# Side-chain swaps in a nanobody directed at a DUF2750 protein

The target was a DUF2750 domain-containing protein from Saccharospirillaceae.

Target sequence: MTNPMTADEQQAIVQLSAEERFEYFLEQAVATGCVWTLRGDDGGVLMSAEGKECMPVWPSEAFAATWAVDDWADCAPFMIDLDAWMQRWLPGMQTDGLSVVVFPDDAEEGLVLRPKELKKAMQETQQG

Starting nanobody, numbered sequentially rather than by an antibody scheme: EVQLVESGGGLVQAGGSLRLSCVASGIISRGGLMAWYRQPPGNERDWVATIYRSSIHYADSVKGRFTVSRDNAKNTLYLQMNSLEPEDTATYYCWDPKNNIWGQGTLVTVSS

This is the structural model for those sequences.
Amino acid sequence: MTNPMTADEQQAIVQLSAEERFEYFLEQAVATGCVWTLRGDDGGVLMSAEGKECMPVWPSEAFAATWAVDDWADCAPFMIDLDAWMQRWLPGMQTDGLSVVVFPDDAEEGLVLRPKELKKAMQETQQG
Amino acid sequence: EVQLVESGGGLVQAGGSLRLSCVASGIISRGGLMAWYRQPPGNERDWVATIYRSSIHYADSVKGRFTVSRDNAKNTLYLQMNSLEPEDTATYYCWDPKNNIWGQGTLVTVSS
């Protein structure tokens, strides 16, 4: 189990804007070939952002692990292969009316995108 | 694998300057997220600065006195420290969040 980021490590992250965290997420997801979320016994974690039900995603296991506390203590980081993310998860979420909140900060804020919007941004990142 | 090695620390008088280097021994992404931290003697680690692509963020206590720069060709991150104060005395570390690795640190002592 990967250790969560410490409070002092989080200080460096909270300085980034939601847009910077979004750009970093895109870069890391394409480079590593995966995205990270949280998952419990009954499936993926959802959070409320911008009045929408959102699946949170993070660029690494360590960032996701930071969130496995309090109400989410029974959840664990869950890796989704990029091909599966693009071909199964994002289309399924679009059908279910879910959005994605990318790399939320400790105030649960991050860019919220519809799955089609995020898929397009990730495809553009893959092309260069 | 990536290893980080800080250097450039030493003893300097208040008002002086030092330039710290953090050399990565492996491939790091160009414009990637990196940070400087410092740990004053007997205290917890404090965040100093974060760099991502062309954006640099500084702690209020060092803003205007410290400057971060990066040389991607040399895999090196720099911290230029000017107008040093005794309160800047600390071991300075660089951190690579992507790989969750820290350097061993370089000691800066600022005398009054």

All structures and binding effects reported here came from computation, not from measurement.

## The CDR2 loop and nearby positions

For the Y52H variant, the predicted binding affinity declined sharply from that of the starting design, which served as the baseline. In the binder's CDR2, Y52 had rested against target residues E20, E23 and Y24, with hydrogen bonds to E27 and the Y24 backbone. The candidate could not be placed reliably on the target, so its new contacts were unknown. Histidine is shorter than tyrosine and may have been unable to cover this helix while also reaching E27.

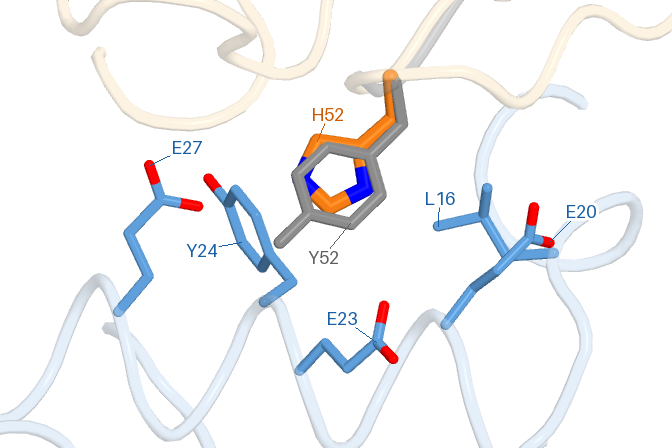
Y52H is laid onto the baseline pose, with the old side chain in gray, the new one in orange, and target residues L16, E20, E23, Y24 and E27 in blue. Dashes in these pictures mark polar contacts in a single prediction; some don't hold up in repeat predictions, and the text doesn't count them.

Per the model, S29G together with H57K probably impaired recognition of the target severely. S29 in CDR1 had made no lasting contact, whereas H57 in CDR2 had lain against target Q15 and hydrogen-bonded to target E20. No dependable binding geometry emerged for the candidate. Lysine could in principle pair with E20, but its flexible chain may have been a poor substitute for the ring. Neither swap was tested alone.

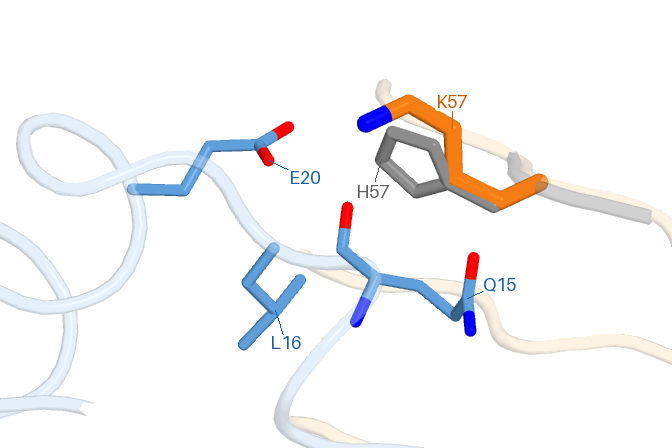
H57K is overlaid on the baseline pose beside target Q15, L16 and E20.

The combination of L33W and W95R was predicted to be highly unfavorable for binding. L33 in CDR1 had nestled against target L16 and Y24, and W95 in CDR3 had covered target M5, E9 and A12. The candidate's position on the target was uncertain. Crowding at position 33, loss of the broad aromatic face at 95, or both could have disrupted this largely nonpolar packing.

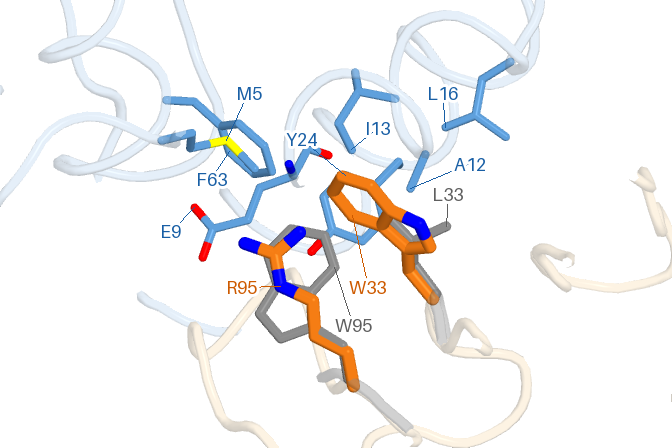
L33W and W95R are superimposed on the baseline pose among target residues including M5, E9, A12, L16 and Y24.

The candidate carrying A35Y and R53P showed much weaker modelled binding than the baseline. A35 in CDR1 had only grazed target A12, while R53 in CDR2 had formed salt bridges with target E23 and E27. The new contacts could not be established. Proline removed the positive charge and may have distorted the loop, and tyrosine may have been too large for position 35, but the effects could not be separated.

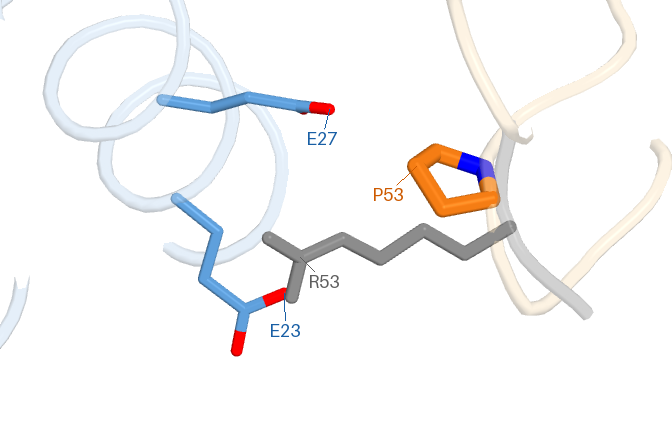
R53P is laid onto the baseline pose next to target E23 and E27.

## The CDR1 loop

For the S29D variant, the computed affinity held roughly steady, and the swap was not kept. Neither serine nor aspartate at this CDR1 position made a persistent contact with the target. The site appeared to lie outside the working interface, which would explain why an added negative charge was tolerated against an acidic target.

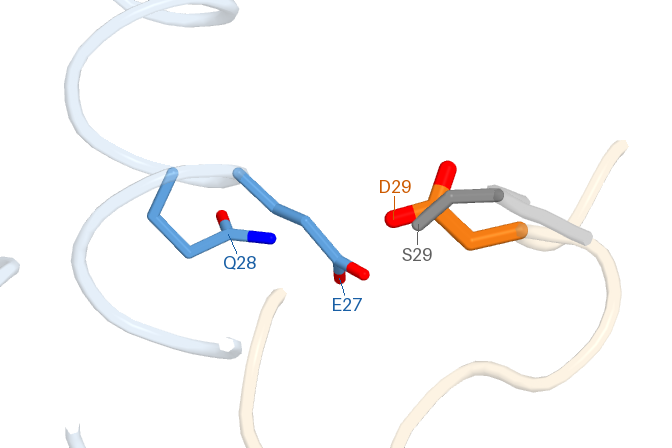
S29D is shown with target E27 and Q28.

According to the model, L33Y probably caused a large loss of target recognition. Leucine had fitted against target L16 and Y24, and with tyrosine the nanobody found no well-defined placement. Both candidates with a large aromatic residue at position 33 had therefore fared badly. This single swap suggested that the space suited a smaller, aliphatic side chain.

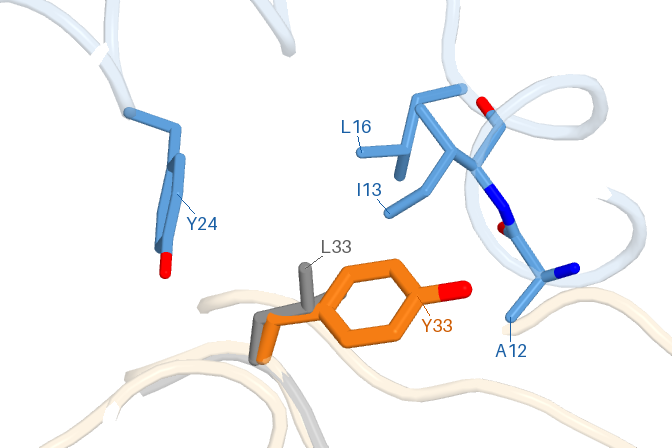
L33Y is overlaid on the baseline pose with target A12, I13, L16 and Y24.

## CDR2 against the target helices

T50I was computed to be strongly unfavorable for binding. T50 in CDR2 had hydrogen-bonded to the backbone of target A12, and the candidate gave no trustworthy complex for comparison. Isoleucine keeps threonine's branched shape but is larger and has no hydroxyl, so the lost bond and added bulk were both plausible causes.

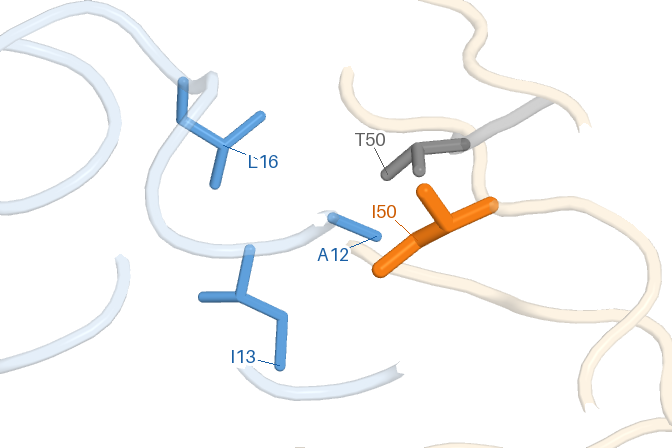
T50I is shown with target A12, I13 and L16.

With S29A and Y52F together, predicted binding was weaker than that of the baseline. Binder S29 had no regular partner, while binder Y52 had combined ring packing with hydrogen bonds to target E27 and the Y24 backbone. The candidate's contacts remained unresolved. Phenylalanine retains the ring without the hydroxyl, which might explain a milder decline than that of Y52H, although a contribution from S29A could not be excluded.

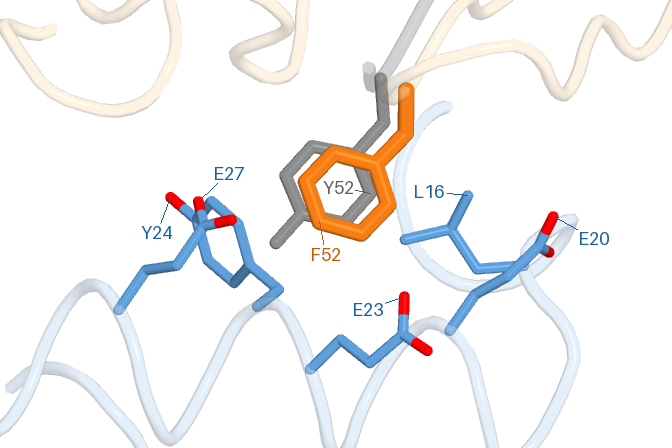
Y52F is shown among target L16, E20, E23, Y24 and E27.

For the variant combining T50M and Y52W, the expected affinity fell steeply. The swaps replaced the binder's hydrogen-bonding partners for target A12, Y24 and E27, and no convincing arrangement took their place. Both new side chains were bulkier and lacked a hydroxyl, so either could have spoiled the fit.

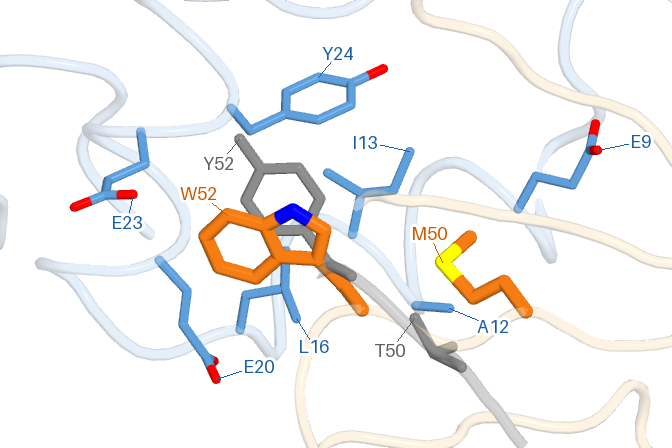
T50M and Y52W are shown with target residues including A12, L16, E20, E23 and Y24.

Per the model, T50S probably impaired recognition of the target, though less severely than T50I. Serine retained a hydroxyl that could in principle reach the backbone of target A12, but the complex was too uncertain to confirm that bond. The result suggested that threonine's methyl group also mattered, perhaps by filling space or orienting the hydroxyl.

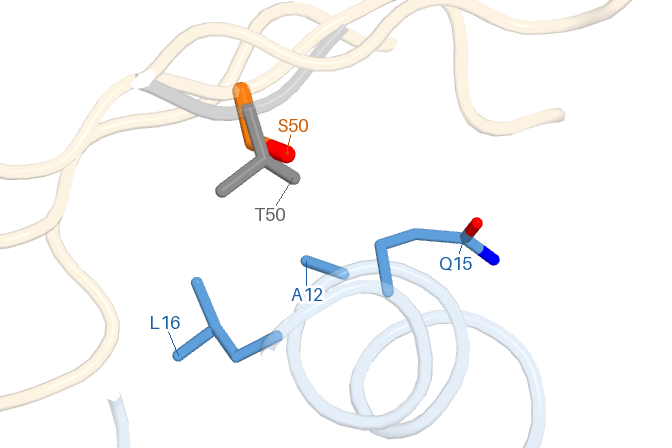
T50S is superimposed on the baseline pose near target A12, Q15 and L16.

R53K was predicted to be about neutral for binding, and the starting design remained the baseline. Lysine preserved the salt bridges that arginine had made with target E23 and E27 and also leaned against E23. This acidic stretch of helix appeared to call for a positive charge on a long side chain, with little preference between the two.

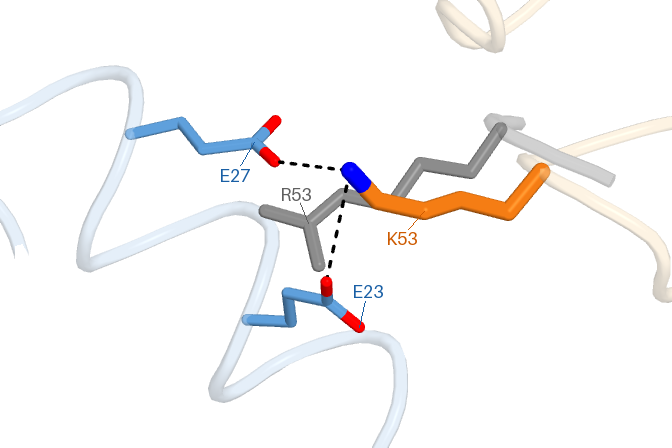
R53K is shown beside target E23 and E27.

## CDR3 and the edge of the interface

The candidate with K98D and N100G had stronger predicted binding than the baseline, and both CDR3 swaps were carried forward. K98 had only brushed target Y24 and Q28, whereas D98 lay against Y24 and hydrogen-bonded to it. N100 had made marginal contact with target E9, and G100 had no stable partner. The new bond to Y24 was a plausible source of the gain, since a carboxylate readily accepts a hydrogen bond from tyrosine, but neither swap was isolated.

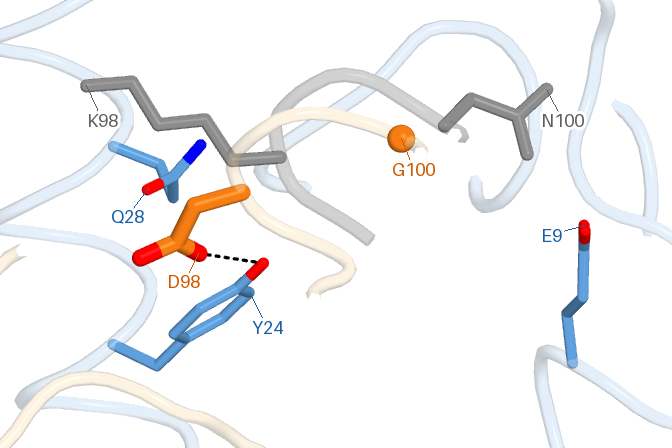
K98D and N100G are shown with target E9, Y24 and Q28.

For the variant adding R30E and G100R, the modelled affinity improved greatly, and this candidate became the baseline. Position 30 in CDR1 made no sustained contact before or after. In place of the unengaged glycine, R100 formed a salt bridge with target E9, rested on M5 and hydrogen-bonded to the N3 backbone.

Elsewhere, binder T50 gained packing against target A12, as did binder Y52 against target L16. Binder W95 exchanged its packing with target M5 and A12 for a hydrogen bond to the E9 backbone. The reach and charge of R100 offered the most visible explanation, but the gain belonged to the pair of swaps.

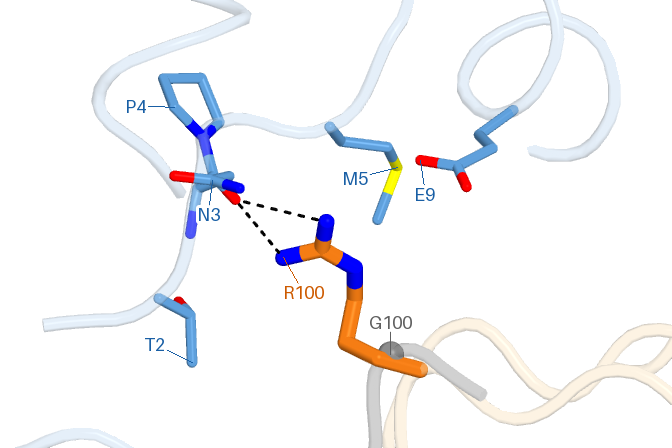
G100R is shown with target T2, N3, P4, M5 and E9.

In the model, P97D probably enhanced recognition of the target, and it joined the baseline. This CDR3 proline had sat against target I13, whereas aspartate packed against target Y24 and hydrogen-bonded to it. Hydrogen bonds from binder W95 to the target E9 backbone and from binder D98 to target Q28 were lost. The new polar contact with Y24, possibly helped by a less constrained loop, appeared to outweigh those losses.

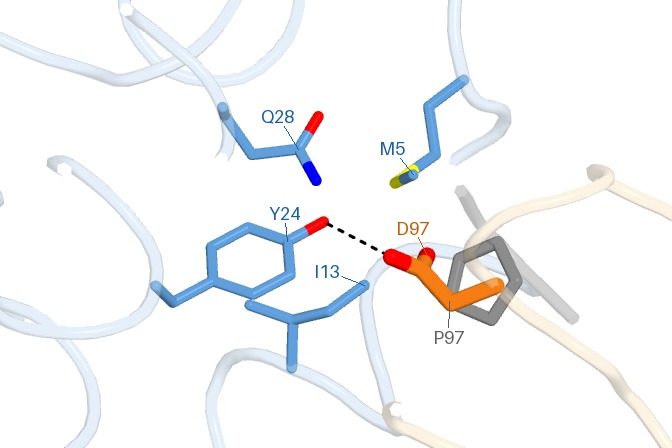
P97D is shown with target M5, I13, Y24 and Q28.

## Positions facing the target's N-terminal region

T50G was predicted to be very unfavorable for binding and was not retained. Glycine lost the hydrogen bond to the backbone of target A12 and offered no lasting contact in return. Binder L33 gained contact with A12, evidently without compensating. Together with the isoleucine, methionine and serine candidates, this pointed to a need for both the hydroxyl and the shape of threonine.

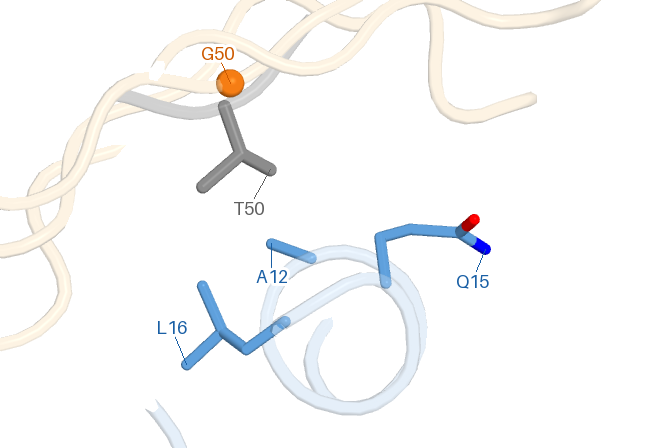
T50G is shown with target A12, Q15 and L16.

The computed binding of the R100S variant was on par with that of the baseline, so arginine stayed. By this stage, R100 showed only its packing against target M5, without the earlier salt bridge. Serine made no consistent contact, while binder W95 regained its packing against target A12. That may have offset the loss, and the result cautioned against crediting the earlier large gain to arginine alone.

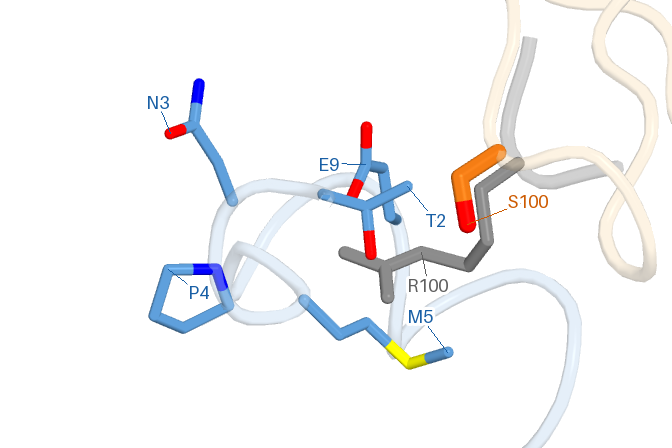
R100S is shown with target T2, N3, P4, M5 and E9.

## The whole interface

The best design carried R30E, P97D, K98D and N100R relative to the start, with position 100 having passed through glycine. Its predicted binding was far better than that of the starting nanobody, and its modelled interface was well defined.

Final sequence: EVQLVESGGGLVQAGGSLRLSCVASGIISEGGLMAWYRQPPGNERDWVATIYRSSIHYADSVKGRFTVSRDNAKNTLYLQMNSLEPEDTATYYCWDDDNRIWGQGTLVTVSS

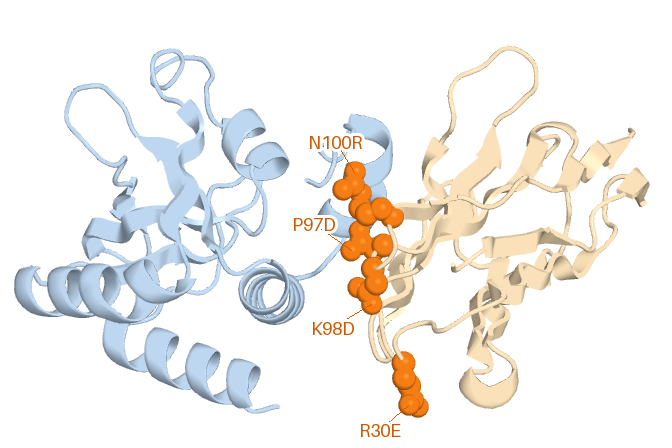
The final complex is shown with the target in pale blue, the binder in pale orange, and the side chains that differ from the start as orange spheres.

The predictions favored a binder that engaged both the target helix spanning D8 to I13 and the one spanning E20 to Q28. Along the first, binder Y37 hydrogen-bonded to the target backbone, R45 paired with target D8, W47 covered target Q11, A12 and neighboring Q15, and W102 bonded to target E9. These framework positions were never varied. Beside them, the predictions favored keeping threonine at 50 for the target A12 backbone and leucine at 33 against target I13 and L16.

Along the second helix, the favored binder residues were tyrosine at 52, arginine or lysine at 53 for target E23 and E27, and aspartate at 97 for target Y24. Binder S55 and H57 supplied hydrogen bonds to target E20. Support for binder E30, H57, W95 and D98 came only from paired swaps, while position 29 tolerated aspartate and position 100 tolerated serine. The predictions argued against large aromatic residues at 33, proline at 53 combined with tyrosine at 35, and every tested replacement of T50 or Y52.